User: The target is a response regulator receiver protein from Syntrophobacter fumaroxidans.

Target sequence: MRSFGGLRAGFQGVVMALVLVLDDERDACQLMARIISSFGHEVKAFTDSEEALKWVTRVEPDLALLDVGLRGSYGIDVVDRFLRIRPKLKAILITGYPSMATAGEAFHSGTLDLLVKPVELDELEARVRLALGLIK

Starting nanobody, numbered sequentially: QVQLQESGGGLVQAGGSLRLSCAASGYTSSNLYMGWYRQAPGKEREFVAAIIGNRPIDYADSVKGRFTISRDNAKNTVYLQMNSLKPEDTAVYYCAAVPFGYSGRWYWGQGTQVTVSS

A model of the two together, with the target as the first chain:
């Protein structure tokens, strides 16, 4: 199978994106990485937000999937820091605490999507494709 | 409260087959993220296979082509069909579940021993 690098369209119009996955639980992080890879994308996975933040200063992913909001406001603070480094970065925050996301809604300018746990596989796939501009 | 019960482990000769089962109770089964992991003596637990709904989503490279994960939603049971077994497959096999999407909590079974003799 031949691959084309970077952000260009792949064979038959298939686009392989670079997706950052951040989840502070190792097993959950690896599972999410496997799920996103099964959609056909390249994944860079982190369990530590500081390592992920350092990485995005050097590499711009097409999408960030962030599941660090187990303690509420921490996840929103992390999103703000990613957007400060990469203001056009598309992000999906996966959370069991939607009330905290409501508090941060003012920065929802079309670059942040919110998925409230529990999340079905088909919904996740659709939201990822939407965030990447692969569907309308 | 999710409870997981593995079964089907045992002793088998190299080249043989074995089918593991993991029955889940205490939760609606159709939305479980379930997987198999294994741990050999002195080694870290490693990923084997995962399934969401009826869709297998990944296999470890060491088992691709030999192992098949599947799910019977009517019985709320996940299976691992293990063919062409090798001594290196010897381990305690654990079933894992993350119920109803990403609730943040992983549930683990007690494990079932698989021993492959040469």

Advisor: All structures and outcomes here are computed predictions, not measurements.

User: The binder's W106, in CDR3, rests against the target's D27, A28 and L31. What does W106F do?

Advisor: It ranks better and becomes the current lead. F106 keeps the same partners, so a smaller ring seems sufficient for this helical patch.

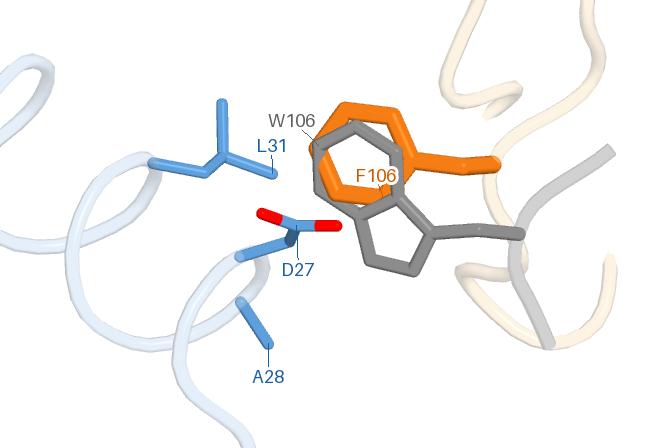
W106F beside target D27, A28 and L31, with the old side chain gray, the new one orange and target residues blue. The close-ups each come from a single predicted structure, whose polar contacts are dashed; the text goes by what most predictions agree on, which may be fewer bonds.

User: And Y59P, in CDR2, where the tyrosine has no stable target contact?

Advisor: The calculation favors it, so it carries forward. P59 makes no stable contact either, but binder Y102 now meets target K117 and hydrogen-bonds to D23 and the A28 backbone. Binder N31 loses a hydrogen bond to target E120, and binder D58 its salt bridge to target R34. Proline may act by reshaping the backbone.

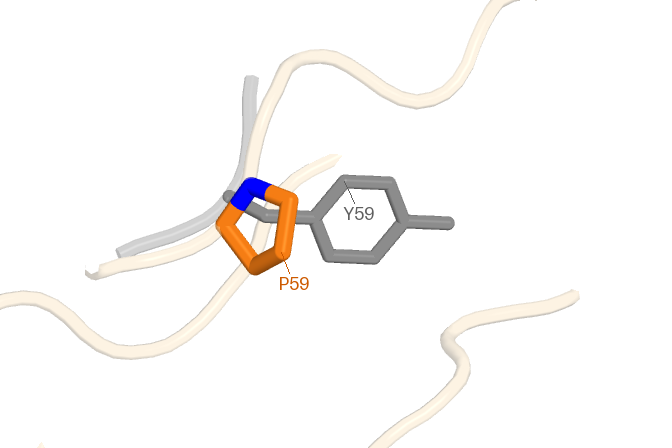
Y59P, with no target residue near enough to draw.

User: CDR3's G101 grazes target P118, V119 and E120. How does G101N fare?

Advisor: It ranks far worse. N101 brushes only P118, and binder Y102 loses its contacts with target D23, A28 and L31. The loop may need glycine's small size or flexibility.

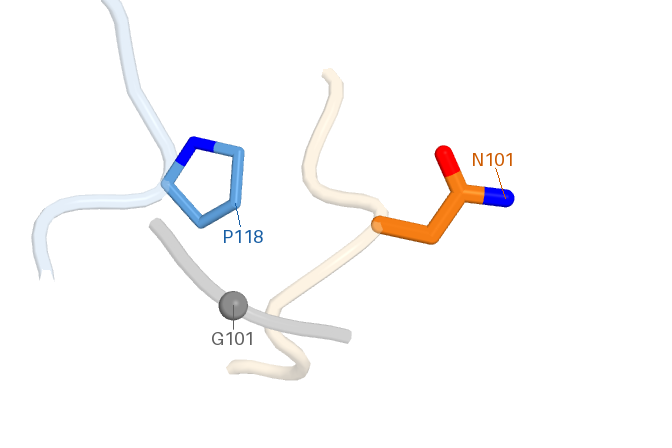
G101N near target P118, with the old binder overlaid on the new pose.

User: CDR1's Y33 lies against target L31. What about Y33H?

Advisor: It is strongly disfavored, and the binder cannot be placed reliably. A more polar ring may suit leucine poorly, though there are no dependable contacts to judge by.

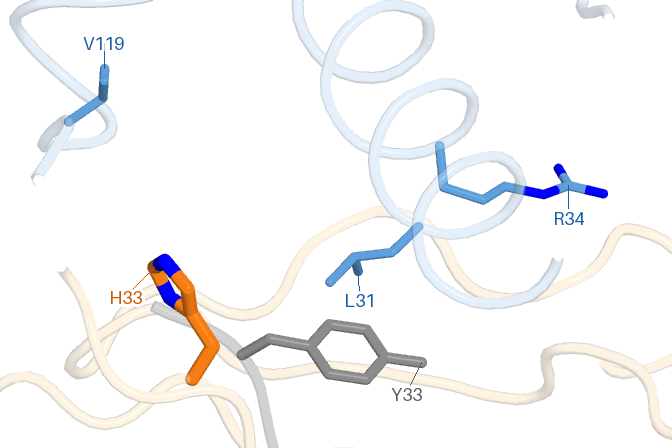
Y33H with target L31, R34 and V119.

User: And Y33V, at that same contact with L31?

Advisor: This design ranks higher and becomes the current lead. V33 keeps the contact, although binder Y102 stops pressing on target L31 and K117. A compact nonpolar side chain plausibly fits well beside leucine.

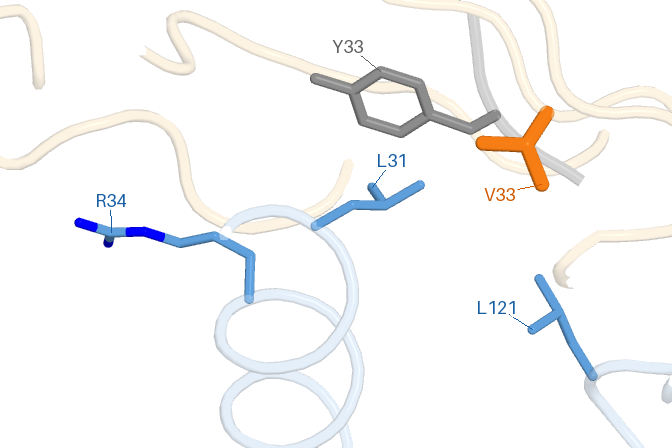
Y33V with target L31, R34 and L121.

User: Binder P56 has no lasting contact, while F100 skims target P118, V119 and L121. What comes of P56I+F100G?

Advisor: The pair ranks better, and both are kept. I56 lightly touches target S38, and G100 brushes P118. Binder R55 gains target F39, binder Y102 gains I35, and the binder's D58 backbone hydrogen-bonds to R34, while binder I57 leaves S38. The loops seem to resettle, but neither mutation can be credited alone.

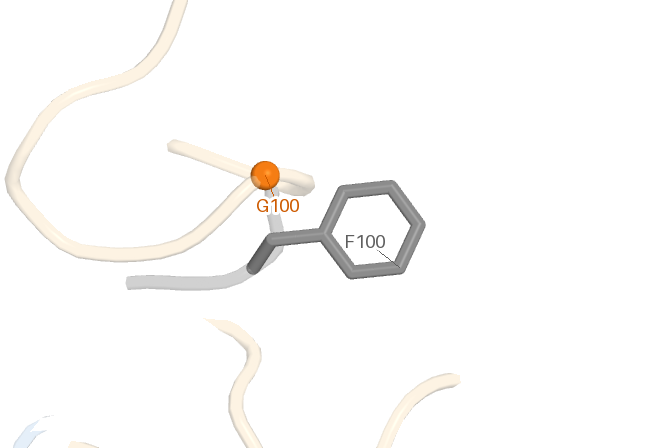
F100G, with the old binder overlaid on the new pose and no target residue close enough to show.

User: Binder R55 contacts target F39 and L121 and forms a salt bridge with E125. Binder Y102 sits among target M32, I35, V119, L121 and L124, hydrogen-bonding to the V119 backbone. What about R55F+Y102K?

Advisor: It ranks below the current lead. F55 meets target S38 and L121 without the salt bridge, K102 retains only I35, and binder I52 loses I35. The lost charge pair, the new charge in a nonpolar pocket, or both could be responsible.

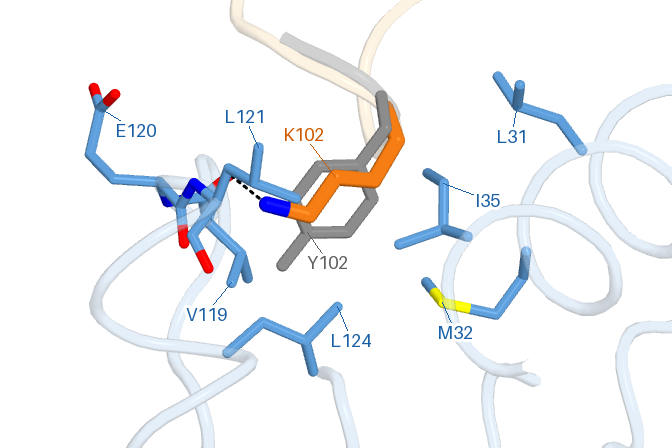
Y102K with target L31, M32, I35, V119, E120, L121 and L124.

User: What if only that pocket tyrosine changes, through Y102R?

Advisor: The calculation disfavors it. R102 reaches only target M32 and I35 and lacks the bond to V119, suggesting that a charged group suits this pocket poorly.

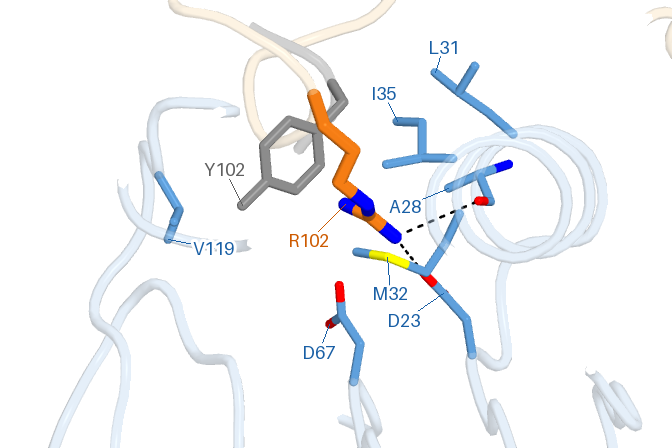
Y102R with target D23, A28, L31, M32, I35, D67 and V119.

User: CDR2's A50 just reaches target L31. How does A50P compare?

Advisor: It ranks much lower. P50 grazes target L31 and R34. Binder Y102 gains hydrogen bonds to target D23 and V119, and binder I57 trades I35 for S38, but binder F47 loses L31 and D58 loses its backbone bond to R34. Proline may distort the strand supporting these neighbors.

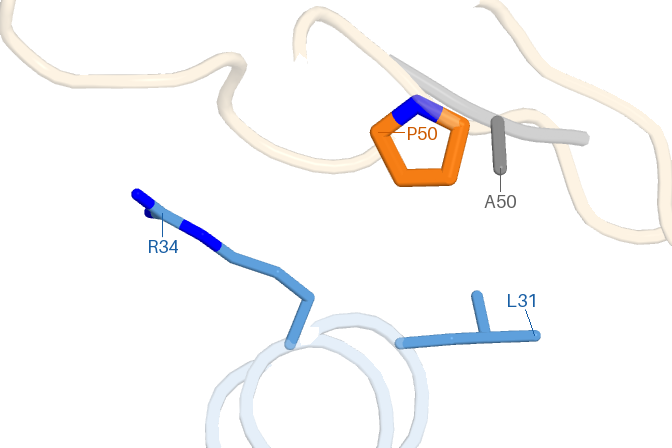
A50P beside target L31 and R34.

User: Binder Y102 still occupies the pocket between target M32, I35, V119, L121 and L124. What does Y102L do?

Advisor: It is favored, giving a new current lead. L102 gives up M32, keeps the others, adds target E120 and forms a backbone-to-backbone hydrogen bond with V119. Binder S103 also gains a hydrogen bond to target D67. Leucine probably satisfies the nonpolar pocket while letting the main chains pair.

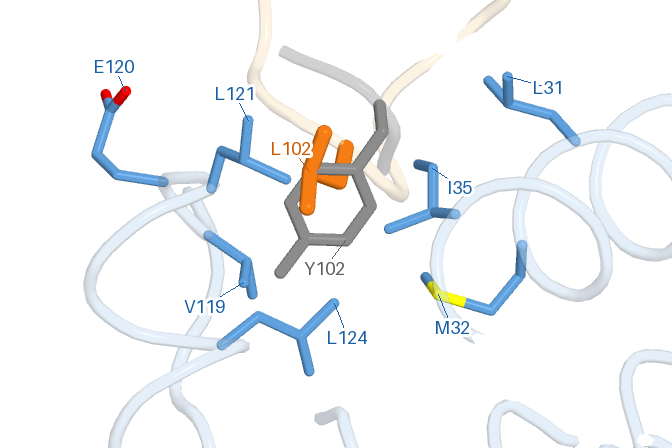
Y102L with target L31, M32, I35, V119, E120, L121 and L124.

User: CDR2's I52 leans on target I35 and L121. What happens with I52M?

Advisor: The design ranks worse. M52 holds only L121, and binder F47 loses target L31. The longer, flexible side chain may disturb the surrounding fit.

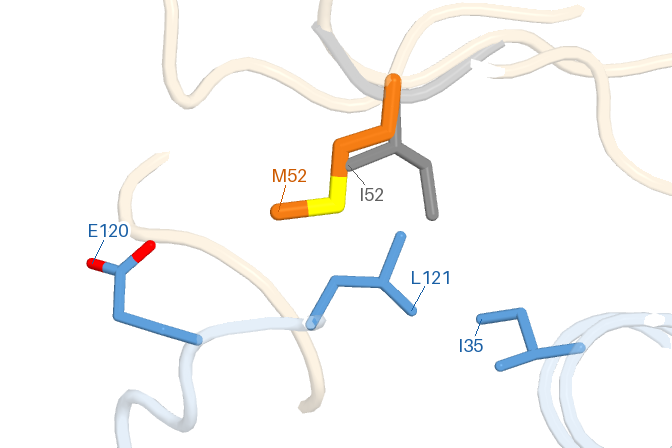
I52M near target I35, E120 and L121.

User: And I52V, starting from those same contacts?

Advisor: It ranks about level, so I52 stays. V52 also touches only L121, so losing I35 probably does not by itself explain methionine's result. The branching shared by valine and isoleucine may matter more.

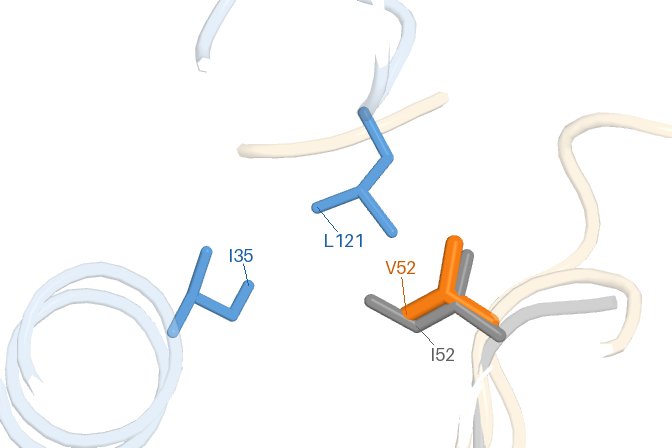
I52V near target I35 and L121.

User: Binder F106 covers target D27, A28 and L31. What about F106A?

Advisor: It ranks far lower. A106 has no persistent target contact, presumably because a methyl group cannot reach the helix.

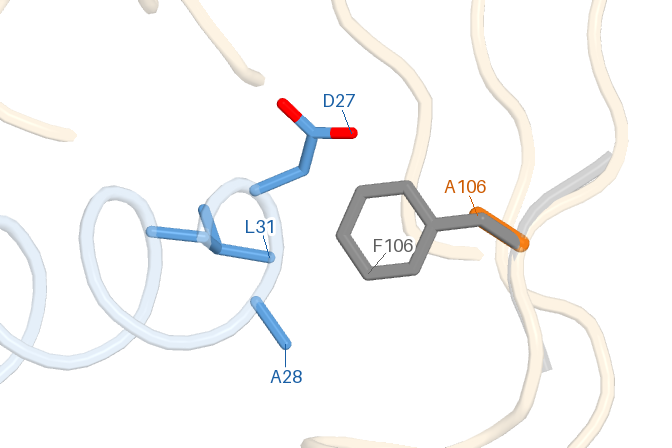
F106A with target D27, A28 and L31.

User: Binder G100 brushes target P118, and binder L102 contacts I35, V119, E120, L121 and L124. How does G100R+L102F do?

Advisor: The ranking is essentially unchanged, and the current lead stays. R100 still only skims P118. F102 trades target E120 for M32 and loses the V119 backbone bond, while binder V33 gains contact with L31 and binder S103 loses its bond to D67. The pocket seems to tolerate another nonpolar residue, though the mutations could offset each other.

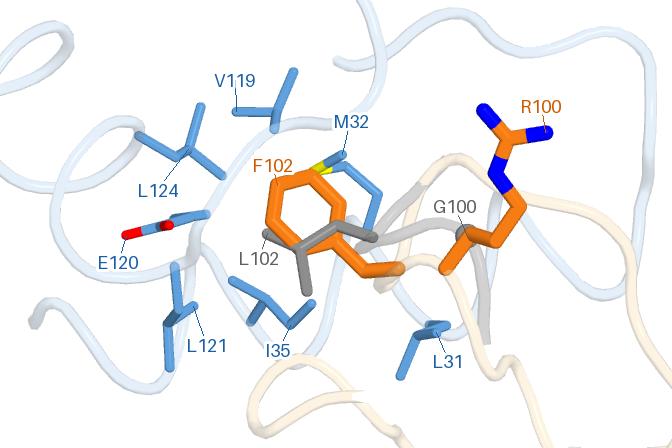
G100R+L102F with target L31, M32, I35, V119, E120, L121 and L124.

User: What does F106V do where the ring meets target D27, A28 and L31?

Advisor: The calculation strongly disfavors it. V106 makes no stable contact. The binder's S103 backbone gains a hydrogen bond to target K117, while its D58 backbone loses one to S38. Being nonpolar is apparently insufficient here without a ring's reach.

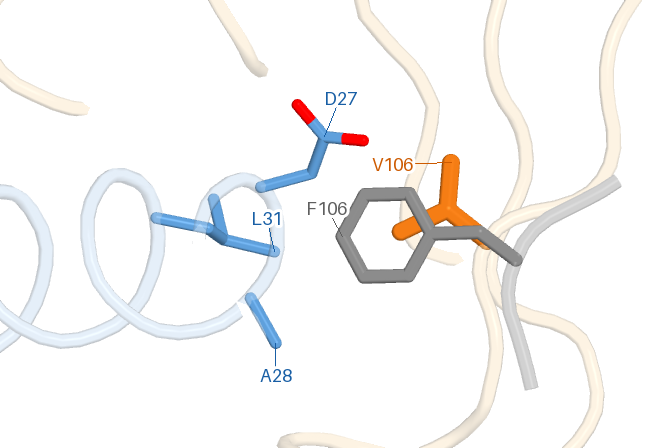
F106V with target D27, A28 and L31.

User: And L102E, where leucine lies against target I35, V119, E120, L121 and L124?

Advisor: It ranks lower. E102 touches only target M32 and I35 and lacks the backbone bond. Binder S103 loses target D67, although binder V33 gains L31. As with arginine, burying a charge is the likely cost.

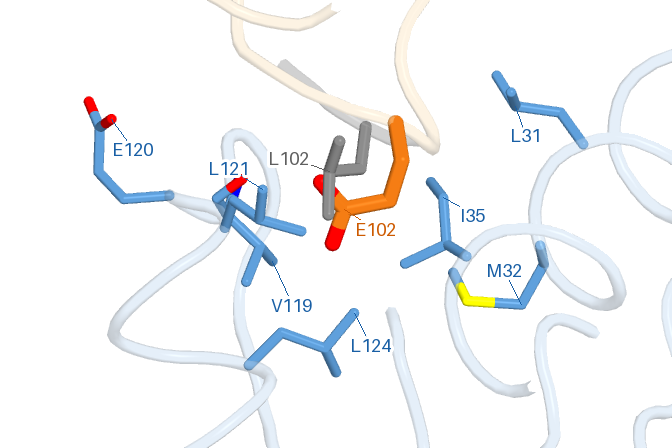
L102E with target L31, M32, I35, V119, E120, L121 and L124.

User: Which design ranks best overall?

Advisor: The one carrying Y33V+P56I+Y59P+F100G+Y102L+W106F. It ranks far better than the start, and its interface is predicted with confidence.

Its sequence: QVQLQESGGGLVQAGGSLRLSCAASGYTSSNLVMGWYRQAPGKEREFVAAIIGNRIIDPADSVKGRFTISRDNAKNTVYLQMNSLKPEDTAVYYCAAVPGGLSGRFYWGQGTQVTVSS

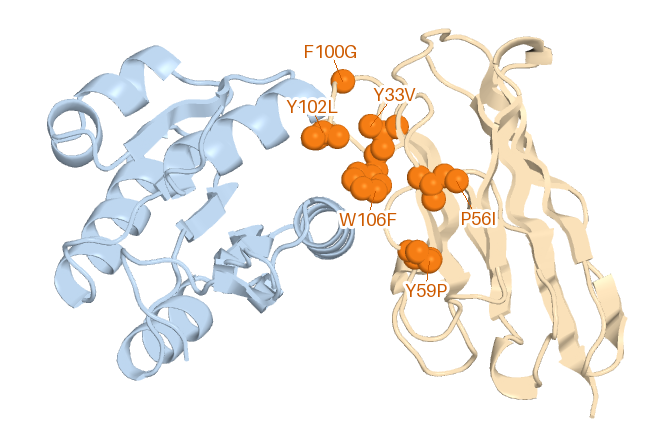
The final complex, with the target pale blue, the binder pale orange and side chains that differ from the start as orange spheres.

User: What does this target want from a binder?

Advisor: The predictions favor an aromatic ring at binder position 106, preferably phenylalanine, over target D27, A28 and L31. At 102 they favor an uncharged, hydrophobic residue, with leucine fitting among target I35, V119, L121 and L124. Branched nonpolar side chains suit binder positions 33 and 52, and glycine suits 101. P59 is favored, as are I56 and G100 together.

In the final model, binder R55, D61, E44 and R45 form salt bridges with target E125, R34, R26 and D27, respectively, and binder S103 hydrogen-bonds to target D67. Binder Y37, F47, I57, D58 and W108 line the target helix from D27 to S38. None of these is mutated alone, so their individual importance is uncertain.

The predictions argue against charge at binder position 102, small side chains at 106, histidine at 33, proline at 50, methionine at 52 and asparagine at 101.